A site that mixes exposed aromatic and aliphatic side chains with histidines and charged groups poses a chemical problem: a binder must cover the greasy surface while accommodating its polar neighbours. Here the site lay across several strands and an adjoining helix of the phenylalanine--tRNA ligase alpha subunit from Desulfovibrionaceae, and the binder was a 66-residue miniprotein.

Target sequence: MDNVKVQLENGDILEFSGELLSTASREVDHDARRSTVFEYRLFRRVDGEYLLVLDSYEKVRVRHFHLHFTALSDVQDYVSHDKGNEPLVRELFGAFHPGDDTEG

Starting binder: SKKYESYDIKLSDLSKEEQKLVDNGEYEFLRDKVKKIDPNLDEEDILSSMFQPLPDYVKVTVPLKQ

Here is the predicted structure of the unmutated complex.
Amino acid sequence: MDNVKVQLENGDILEFSGELLSTASREVDHDARRSTVFEYRLFRRVDGEYLLVLDSYEKVRVRHFHLHFTALSDVQDYVSHDKGNEPLVRELFGAFHPGDDTEG
Amino acid sequence: SKKYESYDIKLSDLSKEEQKLVDNGEYEFLRDKVKKIDPNLDEEDILSSMFQPLPDYVKVTVPLKQ
Repeated sequence: MDNVKVQLENGDILEFSGELLSTASREVDHDARRSTVFEYRLFRRVDGEYLLVLDSYEKVRVRHFHLHFTALSDVQDYVSHDKGNEPLVRELFGAFHPGDDTEG
Repeated sequence: SKKYESYDIKLSDLSKEEQKLVDNGEYEFLRDKVKKIDPNLDEEDILSSMFQPLPDYVKVTVPLKQ
């Protein structure tokens, strides 16, 4: 468990004890000259809750979002809600994660 | 248990002026559209909304406090 600091949109810092479980990213192209990159970080807090942190990057603008969940399956439901997120779900949750297989 | 609501606001349903706001990264006006879709949402929850611009829509996530 580490001391984690997460940037909030209002400029404050969310600080907690927890562990980074996984990361993933997704790039969305809006037109030929503009794209948004989303970075996802999934934390498990020492209190047993999960924190999904979403940072979005558009040129020089960065936006910071986060959601709290009580169960990991709720995080999967959130990310899976958008059909376009299947590769993101695999990257973030490791549905085919090497460590989930007994043979590795 | 579900701790959020998610709303997909299609870009094709927006006016040209609203589409320009989205193109400029200005999403706060979408809170009003979400209020019309679900008038029972708590105002404080709506203010905490998250916005994800996608190719054909903006996903608006409203975290819910129980």

All structures were computed rather than measured, as was every judgement of whether binding rose, fell or held. Each step mutated the baseline, meaning the best design so far. Because mutations came in pairs, explanations that single one out are inferences.

## Step 1: G25S/P55I

Given G25S/P55I, the binder was predicted to bind far worse. Its Gly25 backbone had hydrogen-bonded to target Arg61 and Arg63, and its Pro55 had rested on target Val28. The variant could not be placed reliably, leaving its contacts unknown. Glycine and proline have unusual backbone preferences, so either replacement may have distorted a loop.

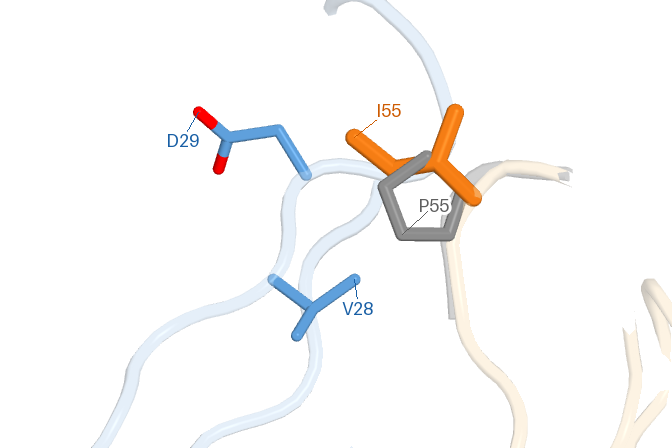
P55I laid onto the earlier pose near target Val28 and Asp29, with the old side chain gray, the new one orange and target residues blue. Throughout, dashed lines are the polar contacts of just the one model drawn; the text follows the consensus of the predictions, so the two can differ.

## Step 2: D23V/G25L

The modelled affinity of D23V/G25L was far below the baseline's. The backbone of binder Asp23 had bonded to target Arg34, but again no trustworthy complex emerged. Both variants so far had replaced binder Gly25, hinting that this loop tolerated a side chain poorly. The starting design remained the baseline.

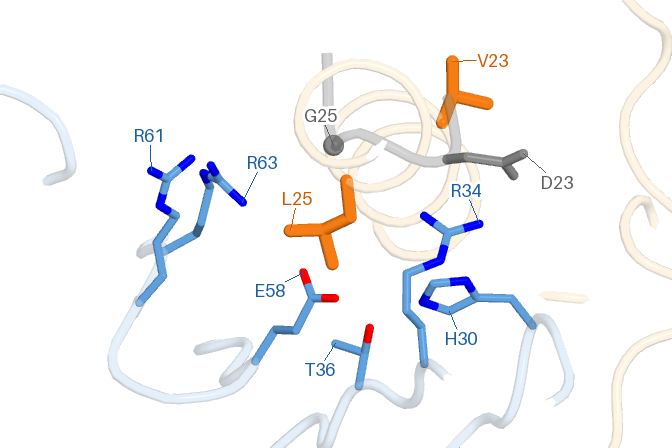
D23V/G25L, with target residues including Arg34, Arg61 and Arg63.

## Step 3: D23E/Q52M

Modelling suggested that D23E/Q52M greatly enhanced recognition of the target. Binder Gln52 had lain against target Phe38 and Leu54 while hydrogen-bonding to Tyr40 and Tyr78. Methionine kept only the nonpolar contacts, and binder Glu23 merely grazed target Arg34, without the old backbone bond. A flexible hydrophobic chain plausibly suited this patch better than an amide, which is costly to strip of water. Both mutations were carried forward.

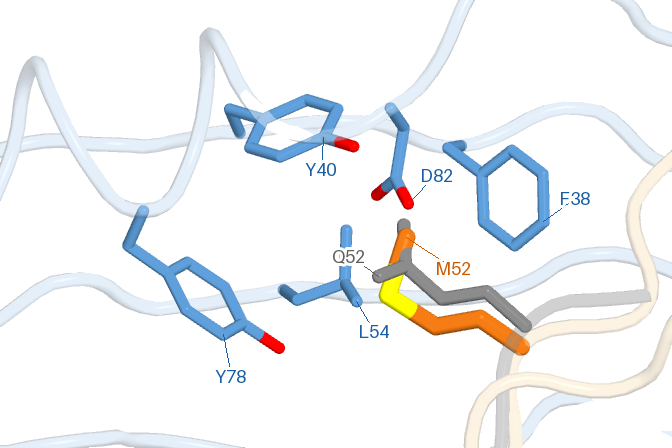
Q52M among target Phe38, Tyr40, Leu54 and Tyr78.

## Step 4: Y27D/L54N

The Y27D/L54N variant showed much poorer predicted binding and was dropped. Binder Tyr27 had hydrogen-bonded to target Glu58 and leaned on Arg63, whereas aspartate held no lasting contact. Binder Leu54 had covered target Phe38 and Asp82, whereas asparagine only brushed Lys83. The binder also shifted, probably because short polar groups could not fill the vacated space.

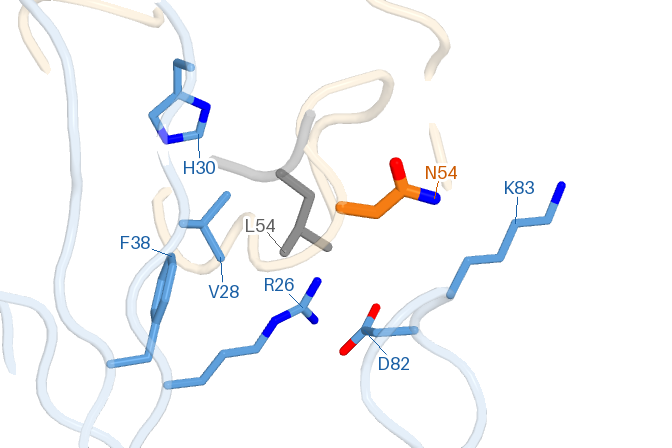
L54N near target Phe38, Asp82 and Lys83.

## Step 5: S6I/D42S

The S6I/D42S variant was computed to bind more tightly than the baseline, and replaced it. Binder Ser6 had scarcely reached target Tyr78, but isoleucine settled against Tyr78 and His81. Binder Asp8 gained a hydrogen bond to target His81 and no longer sat near the like charge of Asp82, though some other contacts lapsed. Binder position 42 had no stable contact either way, making better coverage of the target helix the likelier explanation.

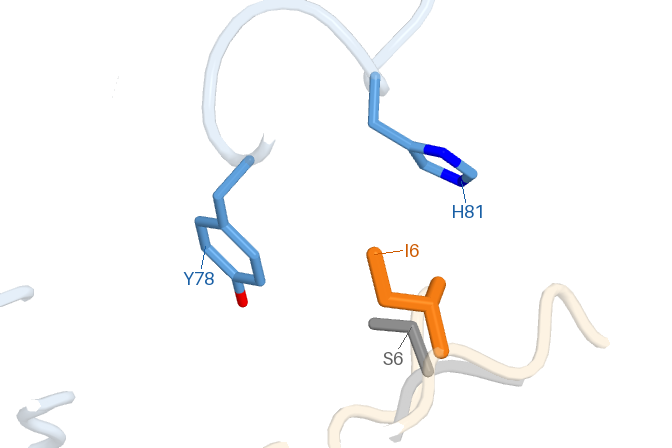
S6I beside target Tyr78 and His81.

## Step 6: S49K/P53N

Once S49K/P53N was made, the binder was expected to grip more loosely, so the baseline stood. Binder position 49 skimmed target Phe65 before and after. Binder Pro53 had fitted against target His30, Thr36 and Phe38, while asparagine engaged only His30. Its new backbone hydrogen bond apparently did not repay the loss of the ring's packing.

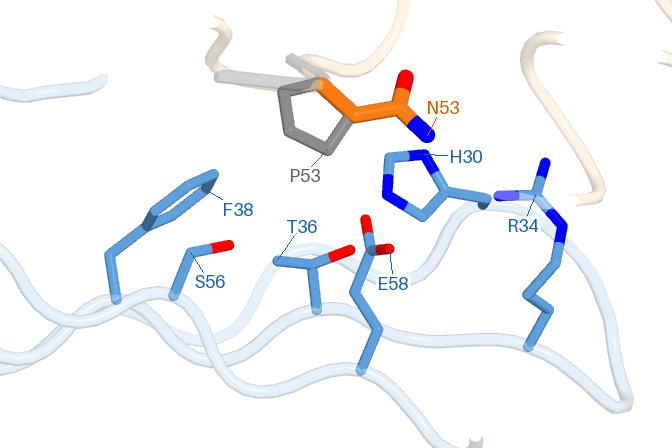
P53N near target His30, Thr36 and Phe38.

## Step 7: I6R/M52I

With I6R/M52I, the binder was predicted to bind about as well as the baseline, which was retained. Binder Ile52 met target Phe38 and Leu54, as methionine had. Binder Arg6 kept target His81 but lost Tyr78. Gains elsewhere, including a salt bridge from binder Glu28 to target Arg61, may have offset losses, so the tie did not show that either mutation was harmless alone.

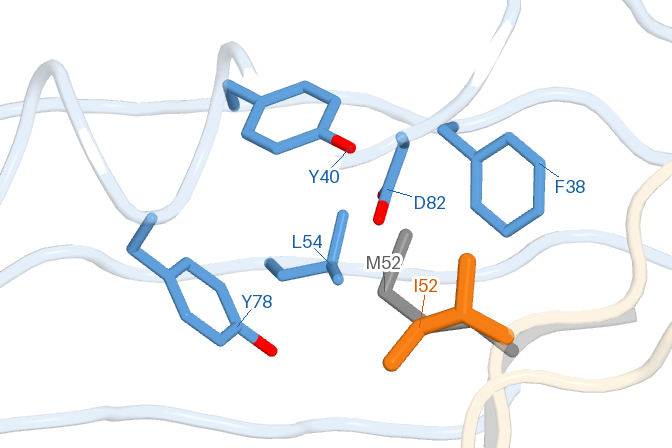
M52I among target Phe38, Tyr40, Leu54 and Tyr78.

## Step 8: M52E/K59R

The computed affinity of M52E/K59R was far lower, and the pair was discarded. Binder Glu52 kept methionine's packing partners, hydrogen-bonded to target Tyr40 and Tyr78, and formed a salt bridge with Arg26. Binder Arg59 lost lysine's salt bridge to target Asp82, and the whole binder moved. Burying a carboxylate may have cost more than its new bonds returned.

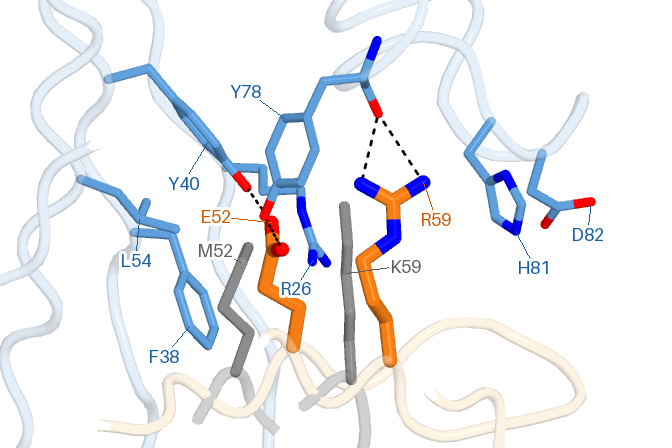
M52E/K59R, with target residues including Arg26, Phe38, Tyr78 and Asp82.

## Step 9: M50L/T61I

The calculations suggested that M50L/T61I severely hindered recognition, and neither was kept. Binder Met50 had spanned target Phe65 and Leu67, but leucine hardly reached Leu67. Binder Ile61 preserved threonine's packing without its hydrogen bond to target Tyr78, and the binder changed position. These mild-looking swaps removed reach and a hydroxyl, either of which could have mattered.

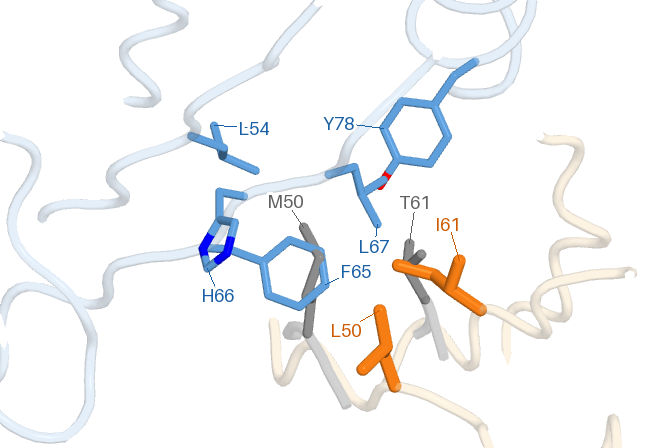
M50L/T61I near target Phe65, Leu67 and Tyr78.

## Step 10: K2P/R31L

The K2P/R31L variant showed better predicted binding and became the baseline. Neither original residue had held a lasting contact; binder Pro2 now brushed target His68, and Leu31 remained uninvolved. Binder Tyr4 traded target Tyr78 for Leu67 and a hydrogen bond to the His68 backbone. Proline may have steadied the adjoining strand, but that bond had also appeared in steps 4 and 9, so the contacts did not fully explain the gain.

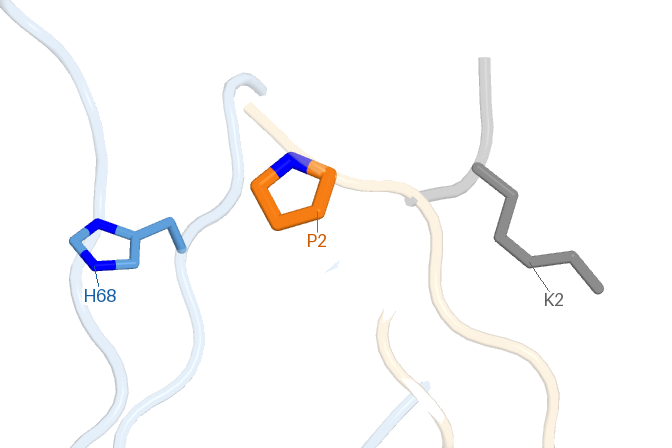
K2P near target His68, with the old binder laid onto the new pose.

## Step 11: S1Y/M52R

The S1Y/M52R variant was modelled as binding far less tightly and was set aside. Binder position 1 moved from target His68 to Glu49 and Thr70. Binder Arg52 abandoned target Phe38 and Leu54 for His30. As in step 8, a charge seemed a poor match for the patch that methionine had covered.

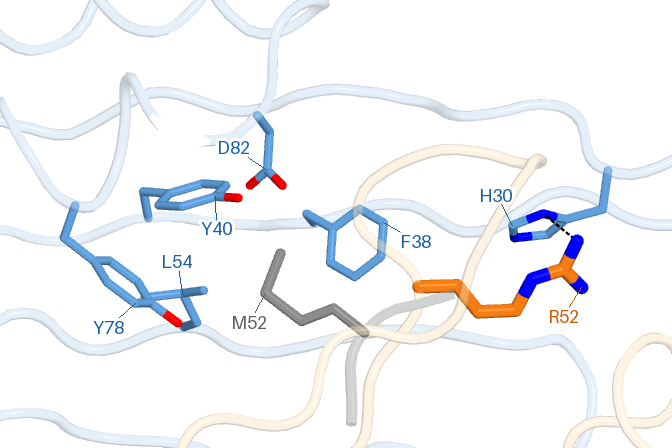
M52R near target His30, Phe38 and Leu54.

## Step 12: P2T/M52I

After P2T/M52I, the expected grip was looser, leaving the baseline unchanged. Binder position 2 still grazed target His68, and position 52 still met target Phe38 and Leu54, so the contacts offered no explanation. Lost proline rigidity or a subtly poorer fit of branched isoleucine, perhaps masked in step 7, remained possible.

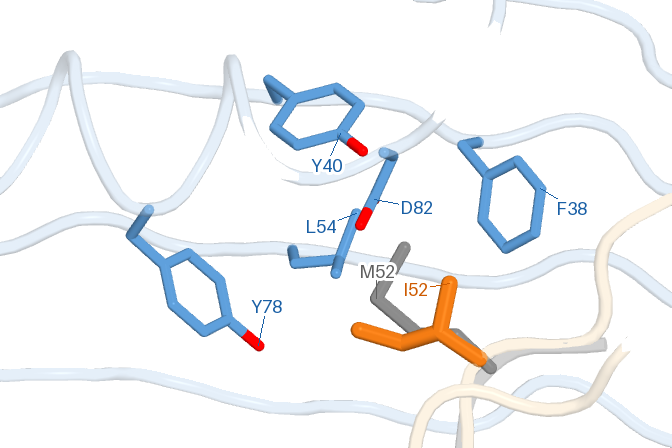
M52I with target Phe38, Leu54 and neighbouring residues.

## Step 13: P2E/K59L

Given P2E/K59L, the binder was predicted to bind far worse, and both were rejected. Binder Glu2, like proline, only skimmed target His68. Binder Lys59 had lain along the target helix, bonding to the Tyr78 backbone and pairing with Asp82; leucine retained only contact with target His81. Losing lysine's charged tip probably hurt, since hydrocarbon can supply neither polar interaction.

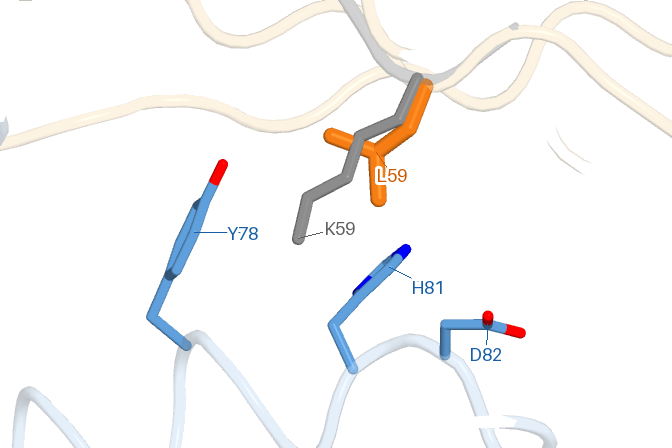
K59L beside target Tyr78, His81 and Asp82.

## Step 14: Y4K/M52Y

The predicted affinity of Y4K/M52Y fell far below that of the baseline, which stayed. No dependable arrangement of the complex was found. Lysine removed the binder ring that had rested on target Leu67 and Phe69, while tyrosine may have been too bulky for methionine's place against target Phe38 and Leu54.

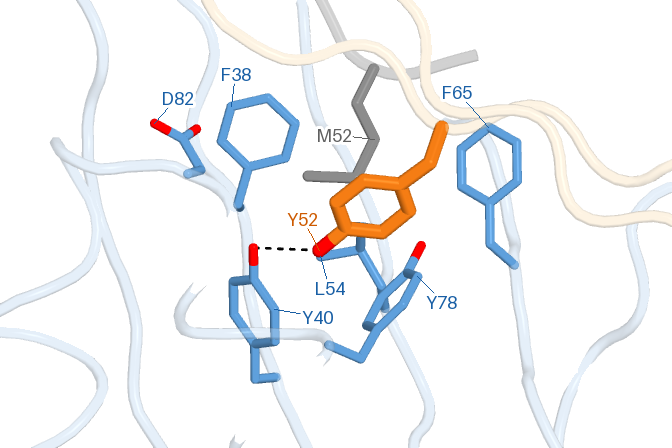
M52Y with target Phe38, Tyr40, Leu54 and Phe65.

## Step 15: E23R/L54A

Modelling indicated that E23R/L54A strongly impaired recognition, so it was not adopted. Binder Arg23 exchanged glutamate's packing against target Arg34 for a backbone hydrogen bond, and put a positive residue in an arginine-rich region. Binder Ala54 lost leucine's contacts with target Phe38 and Asp82. Together with step 4, this suggested a need for nonpolar bulk at binder position 54.

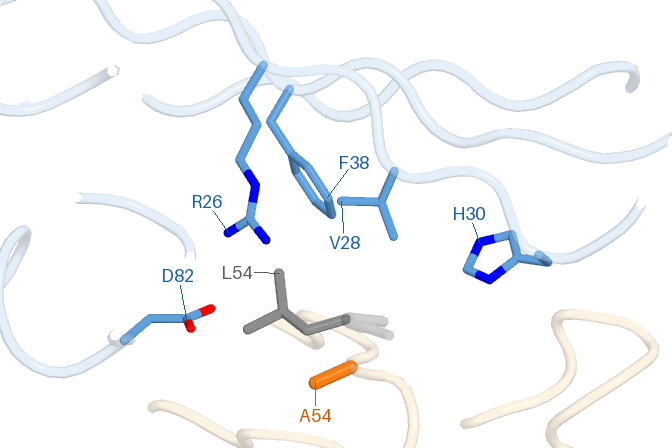
L54A near target Val28, Phe38 and Asp82.

## Step 16: I6T/E23A

The I6T/E23A variant showed far poorer computed binding and was dropped. Binder Thr6 only brushed target Tyr78 and lost His81, and binder Asp8 let go of that histidine too. Binder Ala23 met target Arg34 through a backbone bond instead of packing. A small polar residue at position 6 appeared to undo the helix coverage gained in step 5.

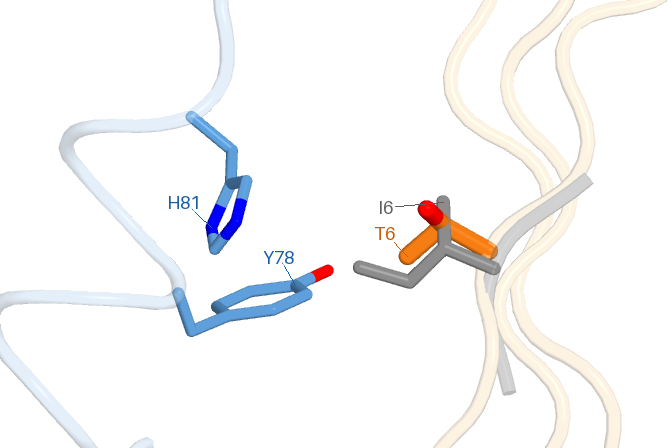
I6T beside target Tyr78 and His81.

## Step 17: S1G/T61I

The S1G/T61I variant was predicted to bind much less tightly and was not retained. Binder Gly1 lost serine's contact with target His68. Binder Ile61 lost the hydrogen bond to target Tyr78, and binder Lys59 also disengaged from that tyrosine. T61I had now fared badly with different partners, strengthening the case for the hydroxyl without isolating it.

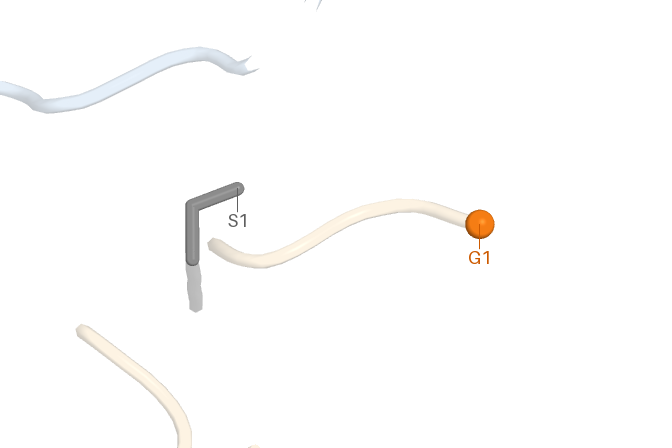
S1G, with the old binder laid onto the new pose and no target residue near enough to draw.

## Step 18: M50P/P53N

Once M50P/P53N was made, the modelled grip was far looser, and the baseline held. Binder Pro50 still contacted target Phe65 and Leu67, but proline lacks a backbone amide hydrogen and may have strained the strand. Binder Asn53 left target Phe38 and Glu58 for His30, echoing step 6.

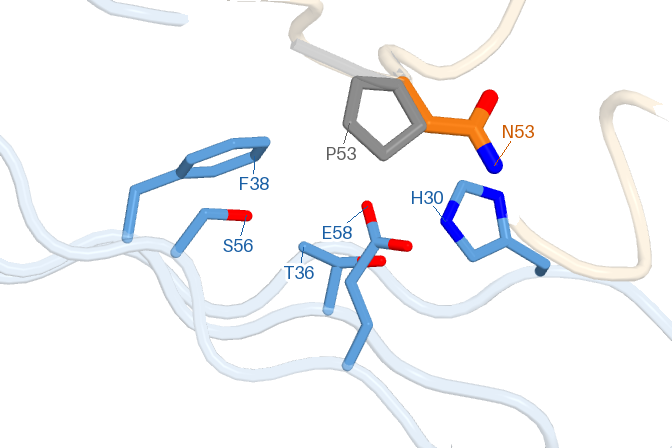
P53N near target His30, Phe38 and Glu58.

## The resulting design

The best design was that of step 10, combining K2P/S6I/D23E/R31L/D42S/Q52M. It was predicted to bind far better than the start, with a confidently modelled interface.

Final binder: SPKYEIYDIKLSDLSKEEQKLVENGEYEFLLDKVKKIDPNLSEEDILSSMFMPLPDYVKVTVPLKQ

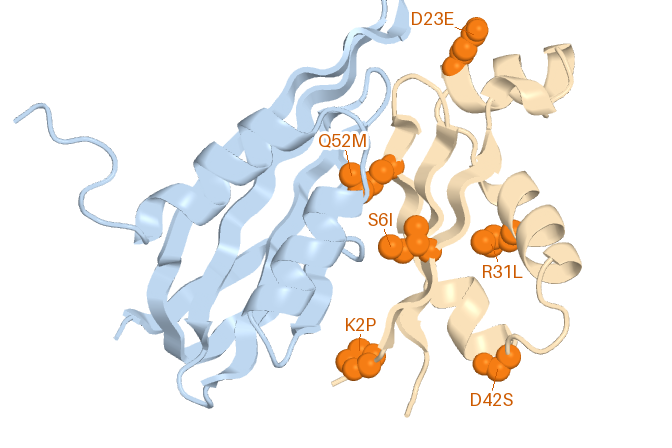
The final complex, with the target pale blue, the binder pale orange and side chains differing from the start as orange spheres.

## What this target wanted

The predictions favored a nonpolar centre: flexible binder Met52 against target Phe38 and Leu54, binder Pro53 and Leu54 around that same phenylalanine, and binder Met50 reaching target Phe65 and Leu67. Alongside it, they favored aromatic Tyr4 on target Leu67 and Phe69, and a substantial side chain such as Ile6 on target Tyr78 and His81.

Around that centre, they favored specific polar pairings: binder Lys59 with target Asp82, binder Thr61 with target Tyr78, binder Asp8 with target His81, and binder Tyr27 with target Glu58. The preferred binder also kept Pro2, Gly25 for its backbone approach to target Arg63, and Glu23 beside target Arg34.

Within the limits of paired mutations, the predictions argued against charge or a large ring at binder position 52, small or short polar residues at 6, 27 and 54, replacing Gly25 or Pro53, and removing the polar tips of Lys59 or Thr61. At the centre, extra hydrogen bonds appeared to be no substitute for well-fitted nonpolar packing.